Researcher: The target is a bacterial protein containing a LAGLIDADG homing endonuclease domain, with this sequence: MVKMCSVRKISRKGLKSTEVGYFLAGFVEGEGSFNVSLHRKDDYKLGWQVVLSFNVSQKDRTILDMLKDKLKCGIIKTRRRDDLHSFDVTKAADIVEKVIPYFSKYPVMSRSKVVNFEIFCSIAELV

The starting design is an 88-residue minibinder: DILDLFRRFRKTVKKNIKSMSPEQRQKAIVELVKLAKRIQKILREAERRGDFDEEVEIALEKEYGDFIYLILQLQELEKEERRRRRRQ

A model of the two together, with the target as the first chain:
Amino acid sequence: MVKMCSVRKISRKGLKSTEVGYFLAGFVEGEGSFNVSLHRKDDYKLGWQVVLSFNVSQKDRTILDMLKDKLKCGIIKTRRRDDLHSFDVTKAADIVEKVIPYFSKYPVMSRSKVVNFEIFCSIAELV
Amino acid sequence: DILDLFRRFRKTVKKNIKSMSPEQRQKAIVELVKLAKRIQKILREAERRGDFDEEVEIALEKEYGDFIYLILQLQELEKEERRRRRRQ
Repeated sequence: MVKMCSVRKISRKGLKSTEVGYFLAGFVEGEGSFNVSLHRKDDYKLGWQVVLSFNVSQKDRTILDMLKDKLKCGIIKTRRRDDLHSFDVTKAADIVEKVIPYFSKYPVMSRSKVVNFEIFCSIAELV
Repeated sequence: DILDLFRRFRKTVKKNIKSMSPEQRQKAIVELVKLAKRIQKILREAERRGDFDEEVEIALEKEYGDFIYLILQLQELEKEERRRRRRQ
């Protein structure tokens, strides 16, 4: 009988919400993107829509599933050619009501990511 | 210096935004979109190459945000103008 190596379930199950929050913020610091993009409206000749999105890509779903569970929004897509997974939030309501408050409470830290997140939040107030 | 170009253009649009004709607003929107996309391309290429200057990246990100704001503002003014023309 082949026995699986035991993993300390208590340490992962024993994490407080705040500890998970700071863990996810650190992960997003390294792997996440707060995107502000311009999309052309189909029936408006010079009209542009500002689209906000939050995205993380990884080969392993484990942390993406944690993000989805904690944010209570978003979808996970799988790229067929190499099984790369992406967690994506594109609904404006979810960005404003779920993504922004979460990463305001559990913030990114580097100077460039802080500026990026601040711009993301500022644009979210306008759209 | 490309960053100086972005800053000068932003300042020019901002200074004149309330006195622009409809034609001037449309031209400004077209140019702002072109430059915003150019900023994003510069940032993506710098990330891909790993030749990273944090101060330049932050400055470009701030200019990008300002360009987005101006595009939204100009489009709102154009919508107001179109609503006025329909009522006349």

Where do they meet?

Modeller: The binder's second and third helices lie against a largely hydrophobic patch. It includes the target's strand residues Val36, Leu38, Trp48 and Val50, and a helix running from Arg111 through Leu126. A target loop carrying Tyr44 and Leu46 borders it. All structures and binding outcomes here are computed estimates, with nothing measured. Each variant is compared with its parent, the best design so far.

Researcher: What does E78Y do to the binder?

Modeller: The predicted effect is negative. Glu78, on helix 3, only grazes the target's Tyr44, and tyrosine finds no lasting partner. Binder Val30 and Arg82 also lose their packing against the target loop, so the ring may disturb this edge.

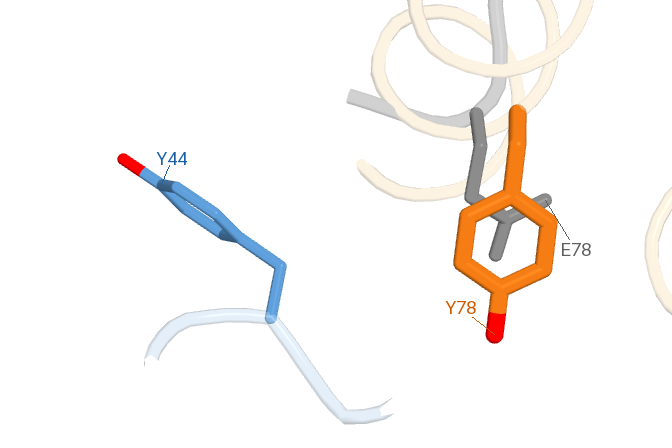
E78Y near the target's Tyr44, with the old side chain gray, the new one orange and target residues blue. Only one of the repeated predictions is pictured each time, with dashes for its possible hydrogen bonds; only those that persist from model to model count as bonds in the text.

Researcher: And I58E, Q75M and E78Q together?

Modeller: That variant comes out far behind in the prediction, with no reliable placement on the target. In the parent, Ile58 rests against the target's Arg111, Ser112 and Val115, while Gln75 hydrogen-bonds to the backbone of target Trp48. Charging a hydrophobic contact or removing that amide could each be costly, but the three changes cannot be separated.

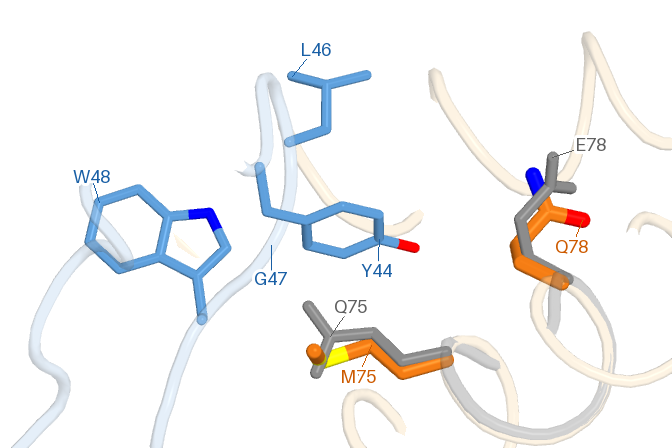
Q75M and E78Q laid onto the parent's pose, near target Tyr44, Leu46, Gly47 and Trp48.

Researcher: What about E23K?

Modeller: The predicted effect is neutral. Neither side chain at this helix 2 position keeps contact with the target. Binder Gln26 and Val30 slip off the target's Leu46, which suggests those contacts are dispensable.

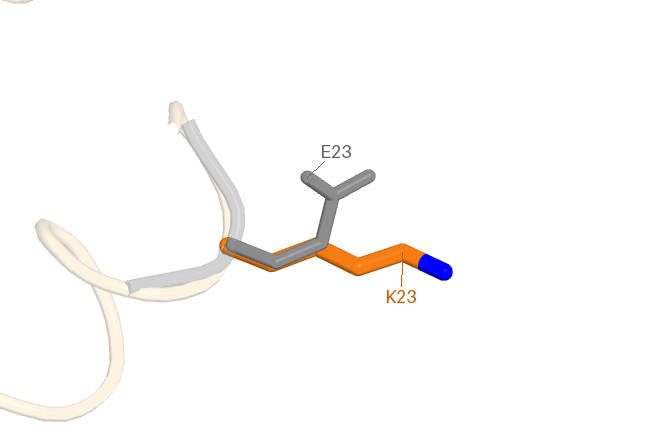
E23K, with no target residue close enough to draw.

Researcher: How do Q26E, F52R and I68F fare?

Modeller: Their predicted effect is strongly negative. Glu26 still meets the target's Leu46, and Arg52, in a binder loop, just brushes target Ser112. Phe68 keeps isoleucine's central contacts with target Val36, Leu38, Val50 and Ile123 and adds Ser37, but binder Gln40 loses its hydrogen bond to the Val36 backbone. The ring may be too bulky, though it is not tested alone.

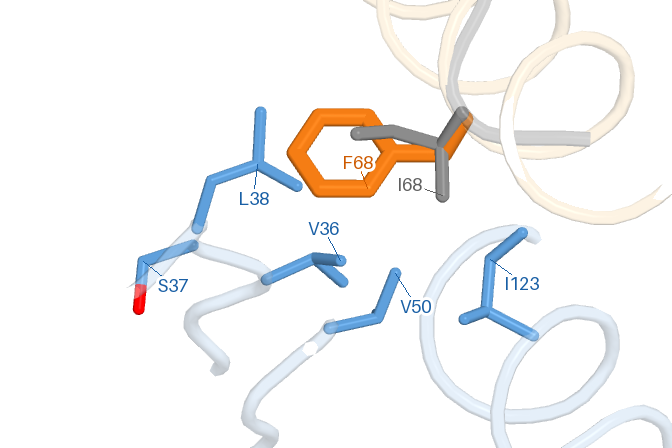
I68F among target Val36, Ser37, Leu38, Val50 and Ile123.

Researcher: What happens with A36V?

Modeller: It comes out behind in the prediction. The binder's Ala36, on helix 2, scarcely reaches target Leu38. Valine packs against it, but the helix loses contacts with target Leu46 and Trp48. The extra bulk may push the helix off its seat.

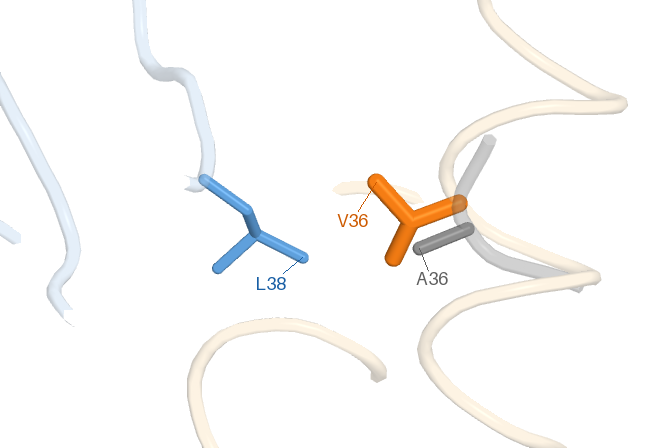
A36V beside the target's Leu38.

Researcher: And K37L with E54K and E61L?

Modeller: These come out about level in the prediction, though in a different pose. Leu37 meets target Val50, Leu126 and Val127, where lysine lay on Trp48. Lys54 gives up glutamate's salt bridge to target Arg111, and Leu61 trades a hydrogen bond to the target's Asn116 backbone for packing on Lys45. The new contacts may offset the losses. The parent stays.

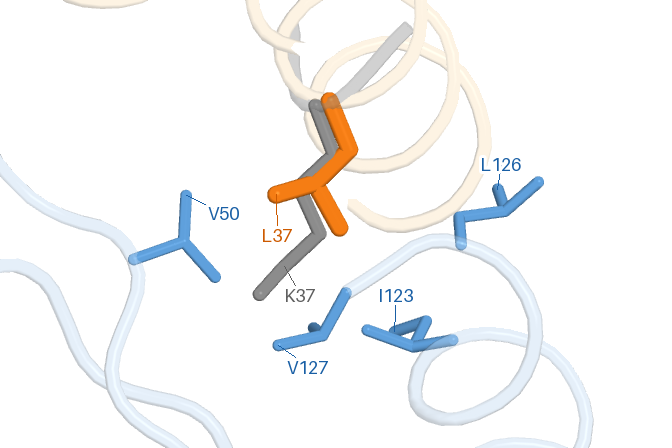
K37L near target Val50, Ile123, Leu126 and Val127, with the old binder laid onto the new pose.

Researcher: What does Y69K do?

Modeller: The predicted effect is positive, and this variant becomes the parent. Tyr69, on helix 3, packs against the target's Leu126. Lysine keeps that contact, adds Ile123 and hydrogen-bonds to Ser122. Its hydrocarbon stem and polar tip seem to suit this mixed stretch of target helix, even though binder Val30 and Ile71 lose their contacts.

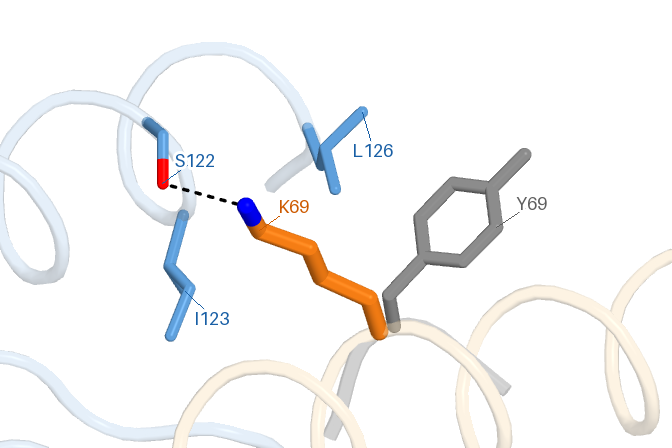
Y69K against target Ser122, Ile123 and Leu126.

Researcher: From that parent, how does Q75Y fare?

Modeller: It falls far behind in the prediction, and the binder docks differently. Gln75 lies against target Gly47 and Trp48, hydrogen-bonding to the latter's backbone. Tyrosine instead bonds to the backbone of target Phe34 and packs on Val36 and Ile119. It apparently cannot fill glutamine's original role.

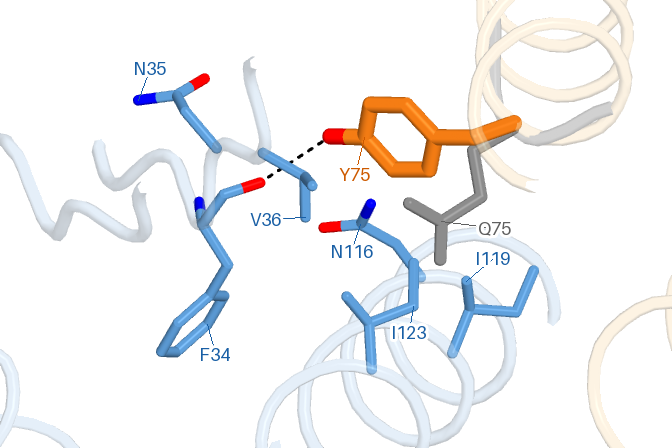
Q75Y near target Phe34, Val36 and Ile119, with the old binder laid onto the new pose.

Researcher: And Q75I?

Modeller: The predicted effect is strongly negative, and no dependable pose emerges. Isoleucine's side chain cannot hydrogen-bond to the target's Trp48 backbone. Together with the tyrosine result, this suggests that glutamine's slim shape and amide help position the binder.

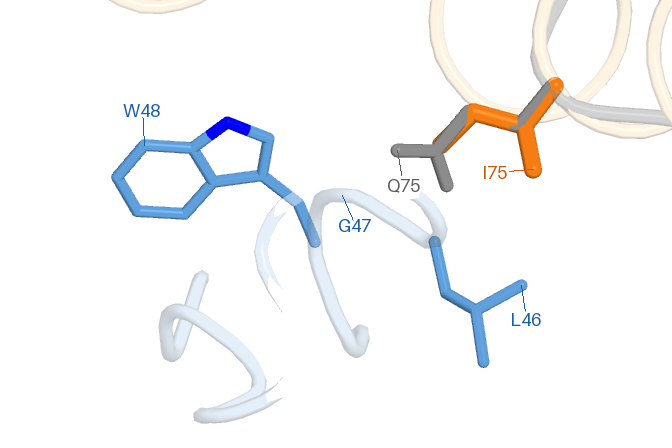
Q75I laid onto the parent's pose, near target Leu46, Gly47 and Trp48.

Researcher: What about A36P?

Modeller: This variant comes out behind in the prediction. Like valine, proline packs on the target's Leu38 more than alanine does, but binder Gln40 loses its bond to the target's Val36 backbone. Both replacements may crowd the spot, and proline also tends to distort helices.

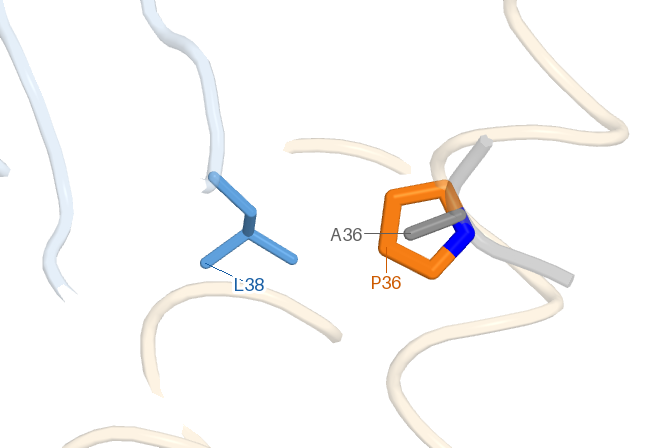
A36P beside the target's Leu38.

Researcher: How do E54S, K69E and R82Q do together?

Modeller: They land far behind in the prediction, in another pose. Ser54 loses glutamate's light touch on target Arg111 and Ser112. Glu69 sits on target Trp48, abandoning lysine's contacts around Ser122. Gln82 grazes target Ser112, whereas arginine bonds to the Lys45 backbone. Losing Lys69 is a plausible cause, but this variant does not isolate it.

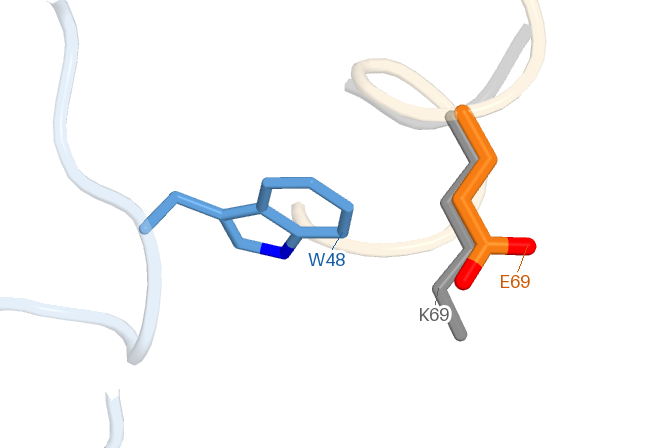
K69E beside target Trp48, with the old binder laid onto the new pose.

Researcher: And R44H, E57Q and L72Y?

Modeller: The predicted effect is strongly negative. Binder position 44 has no steady contact either way, and Gln57 loses a faint one with target Ser112. Leu72 nestles against target Val50, Leu126 and Val127, while tyrosine keeps only Leu126, adding a hydrogen bond to its backbone. Poorer hydrophobic fit may contribute, alongside the other changes.

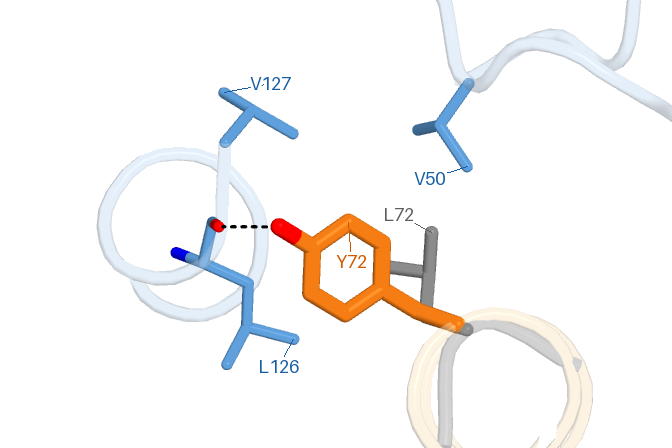
L72Y near target Val50, Leu126 and Val127.

Researcher: What about V33I, K37W and E55W?

Modeller: In the prediction, they come out far behind. Ile33 keeps valine's contacts with target Leu38 and Trp48. Trp37 meets Leu38, while lysine lies along Trp48. Trp55 packs on target Arg111 but cannot form glutamate's salt bridge. Added bulk or lost charge pairing could be responsible.

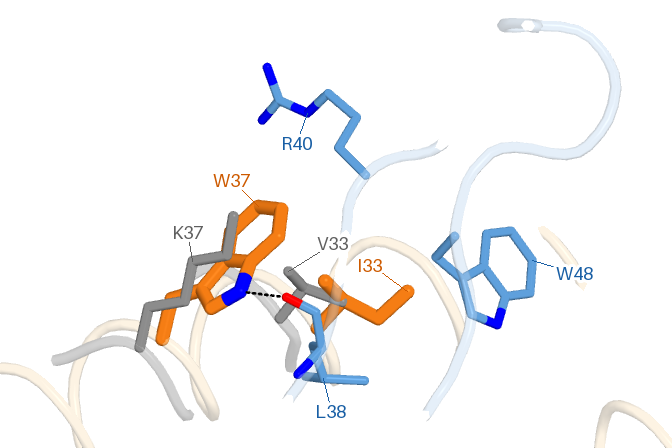
V33I and K37W near target Leu38, Arg40 and Trp48.

Researcher: What does R82V do?

Modeller: It comes out about even in the prediction, so the parent stays. Valine, late in helix 3, loses arginine's hydrogen bond to the target's Lys45 backbone and makes no steady contact. That peripheral bond seems to be worth little.

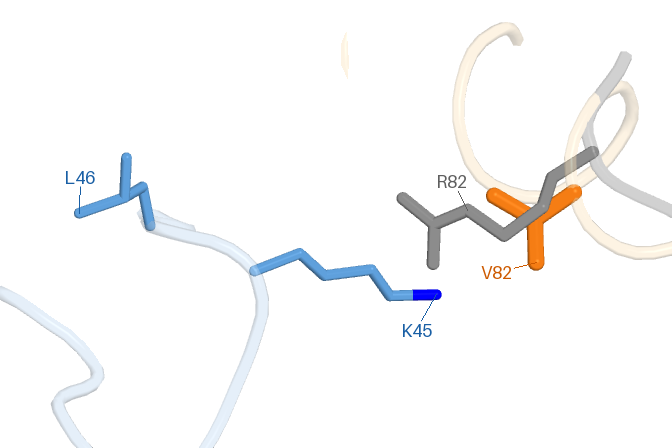
R82V near target Lys45 and Leu46.

Researcher: And K15E, N16V and K18R?

Modeller: This variant comes out ahead in the prediction and becomes the parent. All three positions are on helix 1, without steady target contact before or after. Elsewhere, binder Ile71 regains target Leu38 and Glu78 packs on Leu46. The changes may adjust how the helices sit, but contacts do not show how, or which change matters.

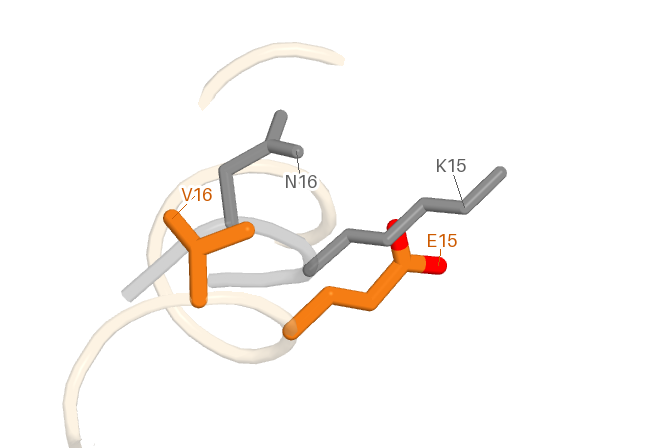
K15E and N16V, with no target residue close enough to draw.

Researcher: How do E54S, I71L and L72W fare on that parent?

Modeller: Their predicted effect is negative. Ser54 drops glutamate's marginal contacts with target Arg111 and Ser112, and Leu71 preserves packing on target Leu38. Trp72 retains target Leu126 and Val127 but, like tyrosine, loses Val50. Large rings may fit poorly here, although neither is tested alone.

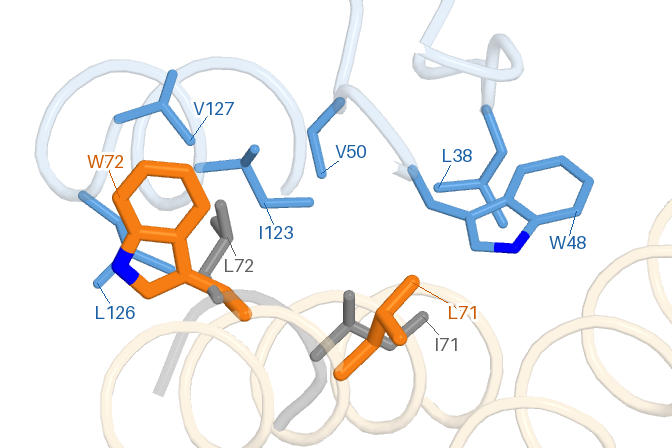
L72W and I71L near target Leu38, Trp48, Val50, Leu126 and Val127.

Researcher: And E23K in this background?

Modeller: The predicted effect is neutral, and the parent stays. Both glutamate and lysine lack a steady target partner, so the charge here seems unimportant.

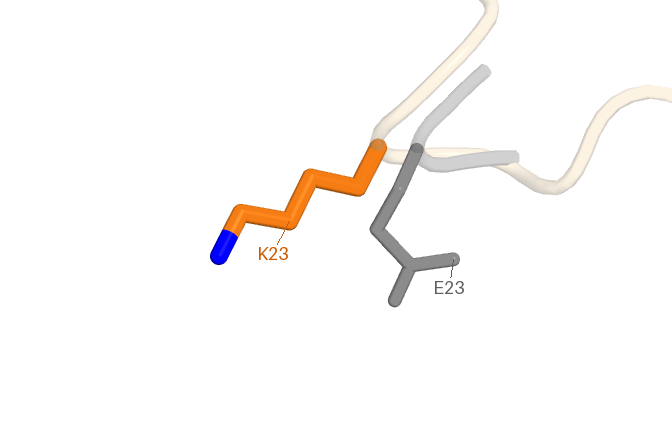
E23K, with no target residue near enough to show.

Researcher: Which design is best overall?

Modeller: The one carrying Y69K, K15E, N16V and K18R. It comes out far ahead of the start in the prediction, with a confidently modelled interface. Its sequence is: DILDLFRRFRKTVKEVIRSMSPEQRQKAIVELVKLAKRIQKILREAERRGDFDEEVEIALEKEYGDFIKLILQLQELEKEERRRRRRQ

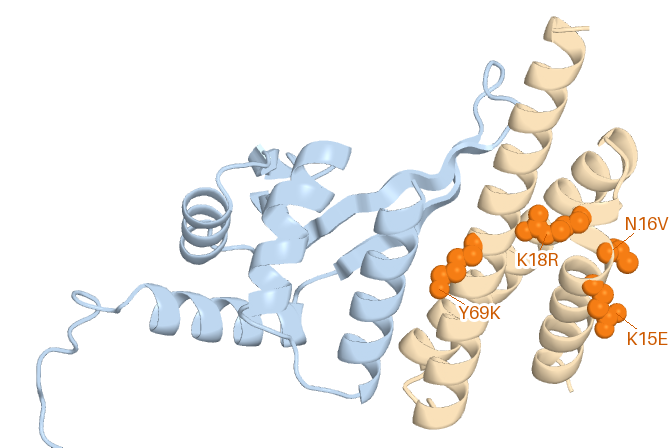
The final complex, with the target pale blue, the binder pale orange and side chains that differ from the start as orange spheres.

Researcher: What does this target want from a binder?

Modeller: The predictions favor a helical face with medium-sized aliphatic side chains. Binder Ile68, Ile71 and Leu72 cover the target's patch around Leu38, Val50, Ile123 and Leu126, while Ile58 and Lys62 meet Val115. From helix 2, Val33 and Lys37 lie against target Trp48, with a small alanine preferred at binder position 36.

Around that core, the predictions favor side chains that can hydrogen-bond: binder Gln75 to the target's Trp48 backbone, Tyr64 to its Val36 backbone and Lys69 to Ser122. Gln75 and Lys69 have the clearest support, from single changes. Binder positions 23 and 82 tolerate the changes tried, and helix 1 can matter without touching the target.

The predictions argue against replacing Gln75, putting valine or proline at 36, or placing tyrosine at 78. Large rings at 37, 55, 68 or 72 and glutamate at 58 or 69 also look risky, though that evidence comes only from combined changes.